Side-chain changes in a minibinder for an Actinomycetes sigma subunit

A glycine sits between a proline and a histidine on a helix of the target, the RNA polymerase subunit sigma from Actinomycetes. With no side chain, it leaves the backbone open to a 91-residue minibinder, which also reaches nearby strands and loops. Every structure and outcome here is a computer prediction, and no binding has been measured.

Target sequence: MQRIVTLANAERAKAGCSPLRVNSRVQAAAQAHADDMAARNYYDHTSPDGSSAGDRMKRAGYRPGAWGENIHKSPKDPDTAMRDWMKSPGHRANILNCGYKDFGVGVNLSGNGPWWVQNFATKL

Starting binder sequence: MPALSPEARAELEELADKIEQDVREVELPGGKNMEFVKKLVEDFRAKLGGGARSVEELQALVARYKAKADPKNLWAKFAIEELEELLAKHA

Computed backbone of the complex, before any changes:
């Protein structure tokens, strides 16, 4: 988890963005989604009950204004996950969105994964 | 107009595949940014598969999308930049 935060903020610094701050509620939402994808073996932003990443952050007690989510499956380590995200236009766009302030990372290393989640947000 | 080489076609198809995969792995509220990028890559792939015979034809498509793109849509910005760079390589 810490390595992803360090790497994401290094990329944001190169782009002129302020660093993301880990928020415990955004973190809890990200981790719960990684765990749920692993436990129920699905790969989607939308939980089986229809919830979005924004809904999961609300459920964790965070009130998101702007928000976003990146997911990834298969990398065995955070450096590879982060490298893959930065090579992808959509994932990179979330990481380099200077408007986000709060951040959380979910990681589940189960054998059917690993599962990686980044949640980005600004408070409402 | 110079014909699109098999190597250029293969690289361009691979980049289009990468951009399409983002749709499954990136979420934003509202969806307009994603729909713009999705339409861009759909049109690009259709042109590539439907008889685009030159890099210039594909560059013209990308330029039309660039002119329409919301400057705040970083997803579109990065996707267009990658398409432009690869097309220039094969020009």
């Amino acid at each position: 988890m810490q390595r992803i935060v360090t790497l994401a903020n290094a990329e944001r610094a190169k782009a002129g963005c302020s660093p993301l701050r880990v928020n415990s509620r955004v973190q809890a939402a990200a981790q719960a989604h990684a765990d749920d994808m692993a436990a129920r073996n699905y790969y989607d932003h939308t939980s089986p009950d229809g919830s979005s990443a924004g809904d999961r952050m609300k459920r964790a007690g965070y009130r998101p204004g702007a928000w976003g989510e990146n997911i990834h499956k298969s990398p065995k380590d955070p450096d590879t996950a982060m490298r893959d995200w930065m090579k992808s236009p959509g994932h990179r766009a979330n990481i380099l969105n200077c408007g986000y302030k709060d951040f959380g990372v979910g990681v589940n290393l189960s054998g059917n994964g690993p599962w990686w989640v980044q949640n980005f947000a600004t408070k409402l | 107009m110079p014909a699109l080489s098999p190597e250029a076609r293969a690289e361009l198809e691979e980049l289009a595949d990468k951009i399409e995969q983002d749709v499954r792995e990136v979420e934003l509220p509202g969806g307009k940014n994603m729909e713009f990028v999705k339409k861009l890559v759909e049109d690009f792939r259709a042109k590539l598969g439907g008889g685009a015979r030159s890099v210039e034809e594909l560059q013209a498509l990308v330029a039309r999308y660039k002119a329409k793109a919301d400057p705040k849509n970083l997803w579109a910005k990065f996707a267009i930049e990658e398409l432009e760079e690869l097309l220039a390589k094969h020009a």

The binder meets the site with helix 1, the loop after it, and helix 4. Each trial makes one change to the running best, which is initially the starting binder.

Q: Binder loop residue E27 lies against the target's H45 and W67 and hydrogen bonds with H45 and the A53 backbone. It also pairs backbone to backbone with target E69, despite their like charges. What does E27P do?

A: Predicted affinity falls, and E27 stays. The variant has no reliable bound pose. Proline lacks an amide hydrogen and restricts the backbone, so it probably disrupts the pairing with the target strand.

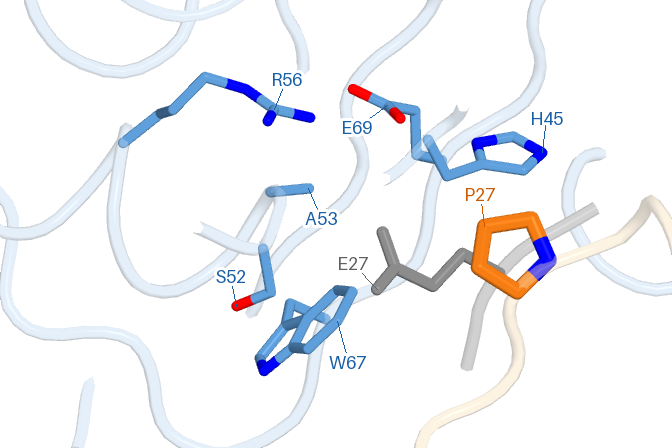
E27P, with the old side chain in gray, the new one in orange, and target residues including H45, W67 and E69 in blue. These views use one predicted model apiece and draw its polar contacts as dashes; only those that persist from model to model count as bonds in the text.

Q: Next door, binder V26 rests on the target's G90 and H91, and its backbone hydrogen bonds to H45. How does V26D fare?

A: It underperforms in silico and is dropped. No convincing complex emerges, plausibly because burying a carboxylate in this spot means stripping away its water at a high cost.

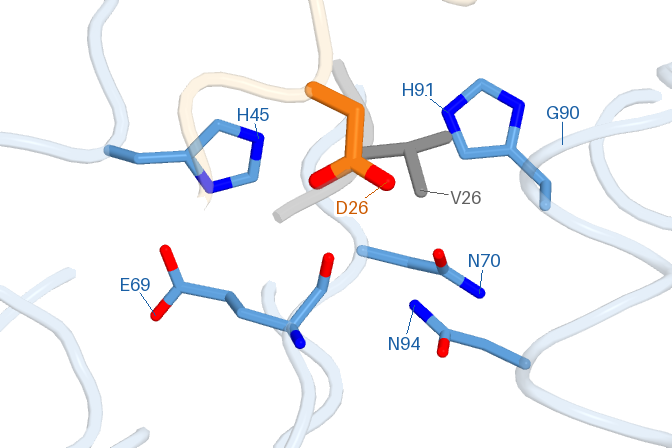
V26D laid onto the earlier design's pose, near target H45, G90 and H91.

Q: R24, on binder helix 1, only grazes the target's H45 and I71. What comes of R24I?

A: Predicted affinity is about the same, so the running best keeps R24. I24 hydrogen bonds to target H45 through its backbone, an interaction that needs no particular side chain.

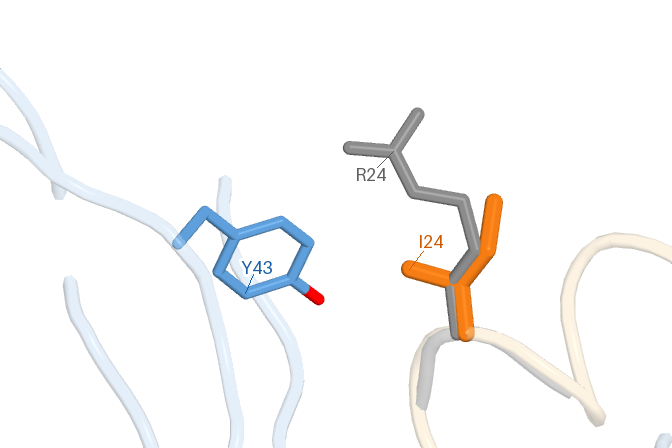
R24I beside target Y43.

Q: K18, also on binder helix 1, hydrogen bonds to the backbone of target K87. What happens with K18W?

A: The variant is predicted to bind worse and is set aside. Its placement on the target is uncertain, but the large, rigid indole may not fit where the flexible lysine does.

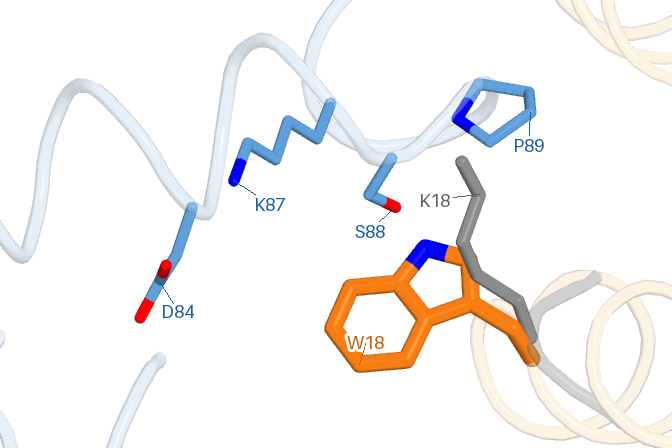
K18W with target D84, K87, S88 and P89.

Q: On binder helix 4, A79 touches the ring of target P89. What is the effect of A79V?

A: Predicted affinity holds roughly level, and A79 remains. Valine still meets P89, and binder L74 gains contact with target L96. There appears to be room for the extra bulk but little reward for it.

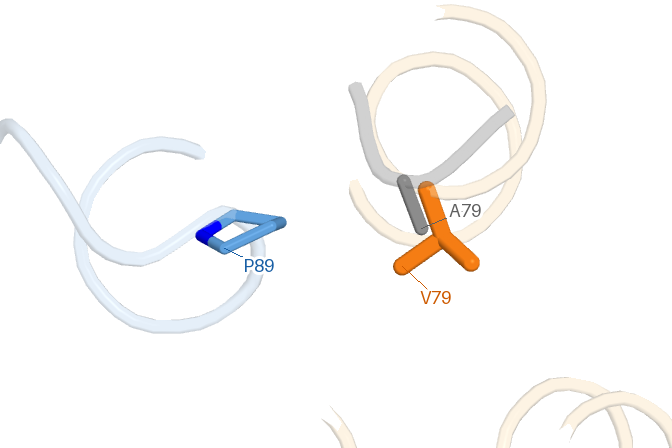
A79V next to target P89.

Q: Binder F78, on helix 4, spreads across the target's P89, R92, A93 and L96. How does F78H compare?

A: Predicted affinity is far lower, and F78 is retained. The binder finds no dependable pose. Histidine is aromatic too, but it is smaller and more polar, and probably a poor cover for this largely nonpolar patch.

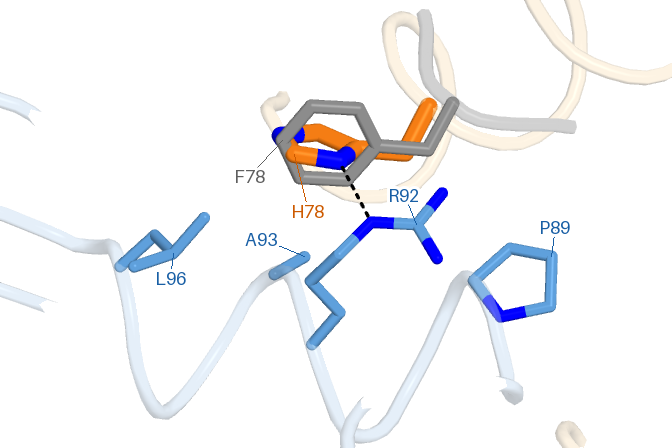
F78H among target P89, R92, A93 and L96.

Q: Binder K18 still has its hydrogen bond to the backbone of target K87. What does K18L bring?

A: Predicted affinity rises, and K18L enters the running best. Leucine gives up the hydrogen bond and settles against target S88 and P89, while binder E82 loses its contact with P89. A medium-sized aliphatic side chain seems to suit this surface better than either charged lysine or bulky tryptophan.

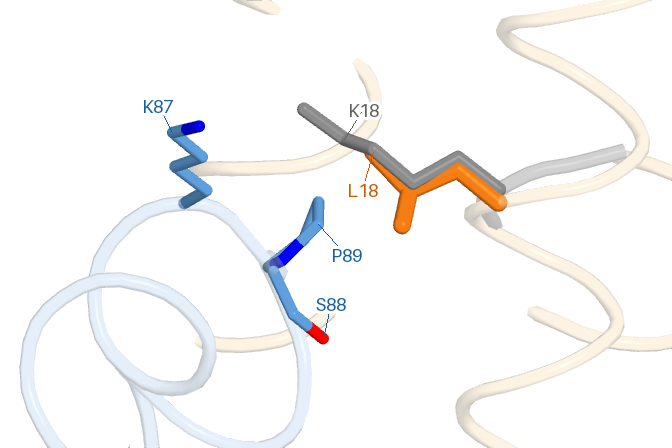
K18L with target K87, S88 and P89.

Q: Binder V26 covers the target's G90 and H91, with its backbone bonded to H45. What follows from V26A?

A: Predicted affinity falls steeply, so valine stays. No well-defined complex is predicted. Since the target glycine has no side chain, the binder likely has to fill the space above it, and a lone methyl group may fall short.

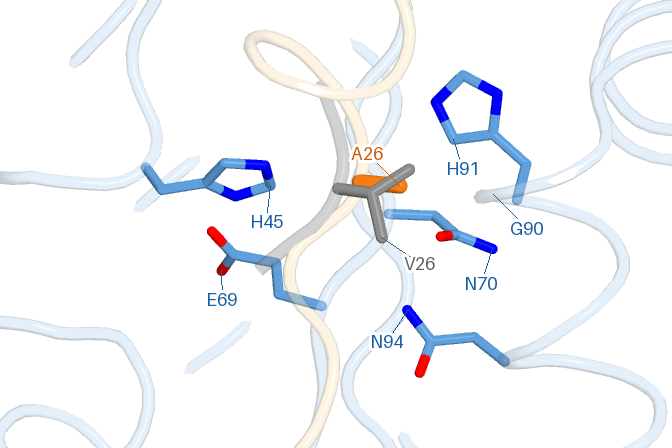
V26A near target H45, G90, H91 and N94.

Q: L74, on binder helix 4, leans on target A93. How does L74G turn out?

A: It is predicted to bind worse and is not kept. Glycine hardly reaches A93. Binder W75 and A79 lose contact with target P89, as does binder F78 with target R92, although binder D22 gains a hydrogen bond to the target's H91 backbone. Losing the leucine and adding flexibility may loosen the seating of helix 4.

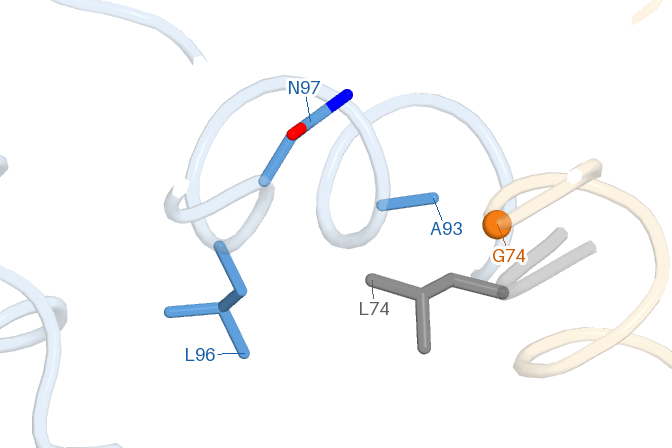
L74G with target A93, L96 and N97.

Q: D22, on binder helix 1, sits against target G90 and hydrogen bonds to its backbone and to S88. What is the result of D22L?

A: The variant underperforms by a wide margin in silico, and D22 stays. Its bound arrangement is unresolved. Leucine branches much as aspartate does, but its side chain cannot accept hydrogen bonds, which likely leaves the target's polar groups without a partner.

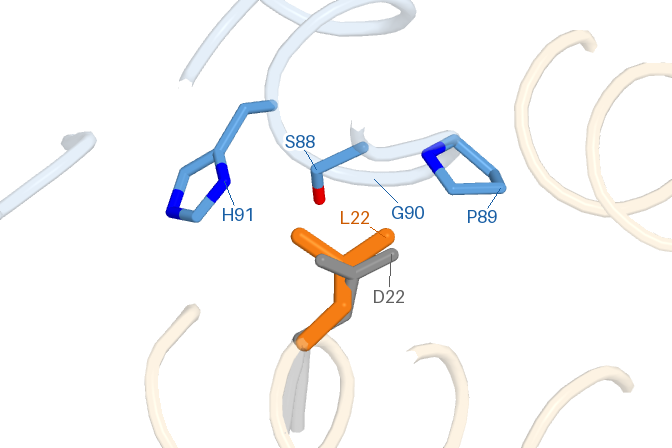
D22L laid onto the earlier design's pose, with target S88, P89, G90 and H91.

Q: Binder E82, on helix 4, forms a salt bridge with target R92. What does E82D do?

A: Predicted affinity is higher, and E82D joins K18L in the running best. Aspartate keeps the salt bridge, while target P89 gains contact with binder I19 and loses it with binder W75. A shorter side chain may give up less freedom in forming the same ion pair, though the contacts do not settle the cause.

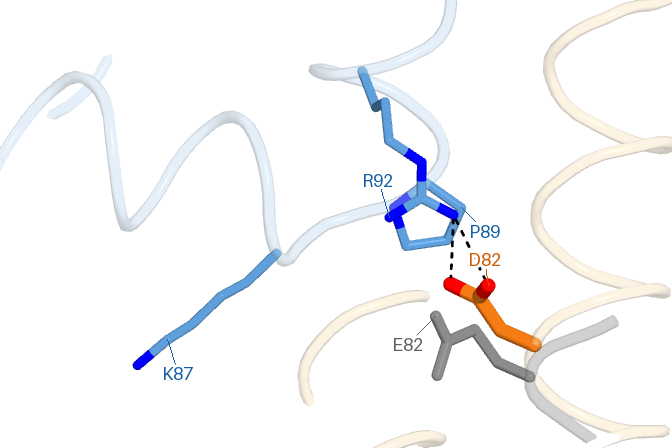
E82D with target K87, P89 and R92.

Q: Binder loop residue L28 only brushes the target's W67, G68, N94 and Y100. How does L28V fare?

A: It strongly outperforms the running best in silico and is carried forward with K18L and E82D. Valine touches the same residues just as lightly, and binder R24 now rests against target Y43. These contacts do not explain so large a gain. One possibility is that beta-branched valine favors an extended backbone, helping the loop lie along the target strand.

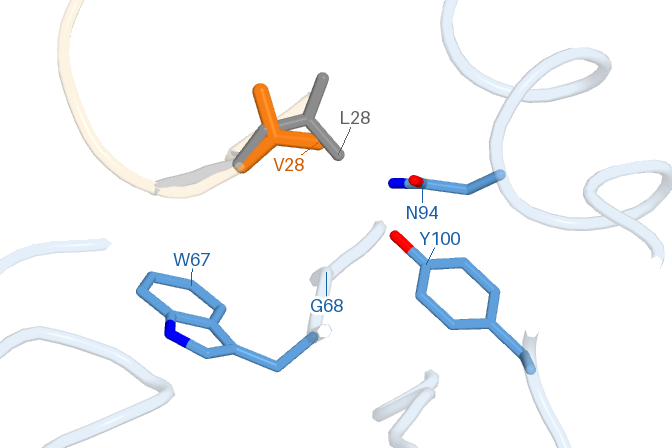
L28V near target W67, G68, N94 and Y100.

Q: Q21, on binder helix 1, makes glancing contact with target H72. What happens with Q21R?

A: Predicted affinity is essentially unchanged, and Q21 is kept. Arginine finds no lasting partner on the target, which suggests that this position lies at the fringe of the interface.

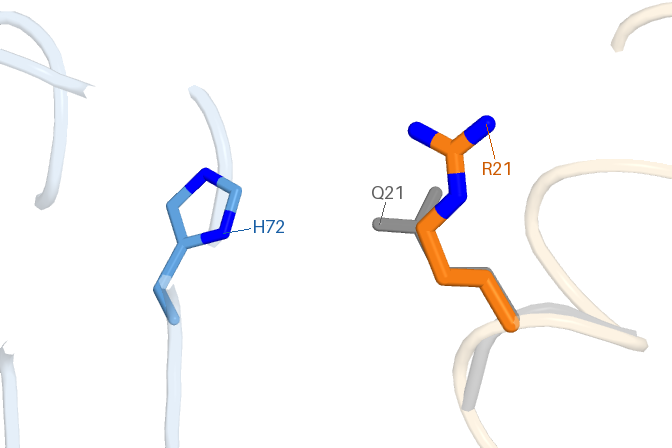
Q21R beside target H72.

Q: Binder V26 still lies over target G90 and H91 and bonds to H45 through its backbone. How does V26I compare?

A: Predicted affinity is lower, so V26 remains. Isoleucine preserves those contacts, but others shift. Binder L15 reaches target P89, and binder L18 and D22 gain hydrogen bonds with target S88 and H91, respectively. Meanwhile binder R24 stops resting on target Y43, and binder L74 on target A93. The extra carbon may nudge the binder out of its seat. Together with the alanine and aspartate results, this points to a nonpolar space sized for valine.

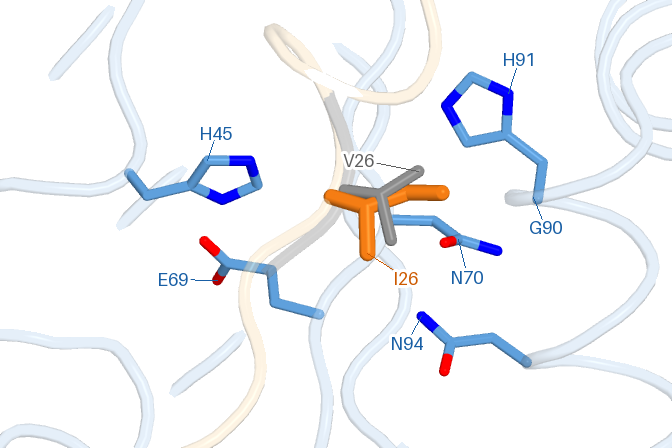
V26I near target H45, N70, G90 and H91.

Q: In the running best, binder D22 nestles against target S88 and G90 and hydrogen bonds to S88, H91 and the G90 backbone. What comes of D22M?

A: The variant is predicted to bind much worse and is discarded. Methionine lies on target P89 and G90 without any of those hydrogen bonds. Binder W75 gains contact with target A93 and a hydrogen bond to N94, while binder R24 no longer leans on target Y43. As with leucine, nonpolar bulk seems unable to replace the aspartate's polar network.

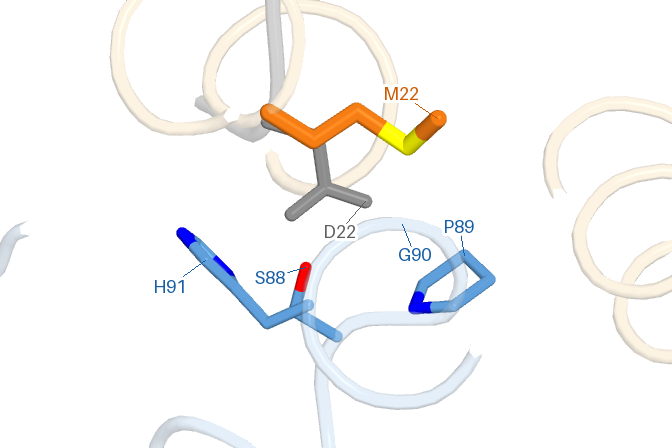
D22M with target S88, P89, G90 and H91.

Q: Binder loop residue P29 rests against target W67. What is the effect of P29A?

A: Predicted affinity falls, and proline is retained. Alanine still touches W67 and adds a backbone-to-backbone hydrogen bond with it, and the backbone of binder E27 gains one to target N94. The added bonds do not account for the decline. Proline may help by stiffening the loop or by offering the indole more surface.

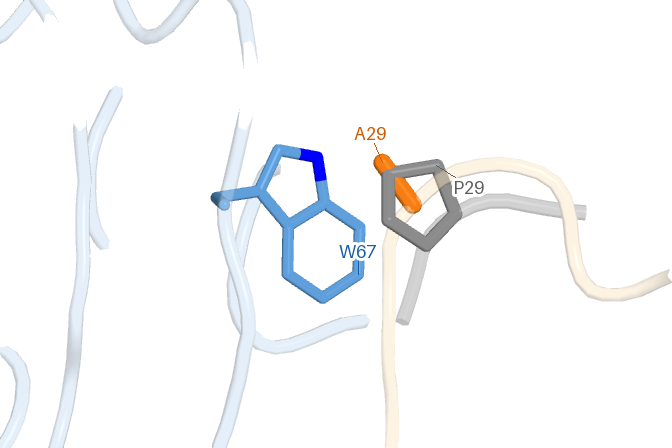
P29A beside target W67.

The best design overall carries K18L, L28V and E82D, and its predicted affinity is far higher than that of the starting binder.

Final binder sequence: MPALSPEARAELEELADLIEQDVREVEVPGGKNMEFVKKLVEDFRAKLGGGARSVEELQALVARYKAKADPKNLWAKFAIEDLEELLAKHA

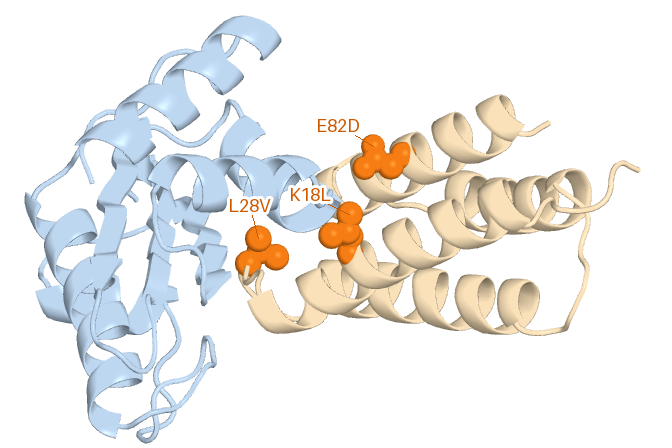
The whole final complex, with the target in pale blue, the binder in pale orange, and the side chains that differ from the start as orange spheres.

The predictions favor a binder that fits closely around the target's G90 and the helix it belongs to. The largest losses come at binder positions 22, 26 and 78. Position 22 does best with aspartate, which hydrogen bonds to target S88, G90 and H91. Position 26 prefers valine over target G90 and H91, and position 78 a large nonpolar ring across target P89, R92, A93 and L96. Around this core, the favored binder residues are leucine at 18 near target S88, leucine at 74 against target A93, and aspartate at 82 paired with target R92.

Along the target strand, binder E25, which no trial changes, and E27 pair through their backbones with target I71 and E69. The predictions favor following them with valine at 28, despite its light contact, and proline at 29 against target W67. They disfavor nonpolar replacements at binder position 22, a smaller, larger or charged residue at 26, and a more polar ring at 78, as well as tryptophan at 18, proline at 27, alanine at 29 and glycine at 74. Binder positions 21, 24 and 79 each tolerate the one change tried, with no clear predicted gain.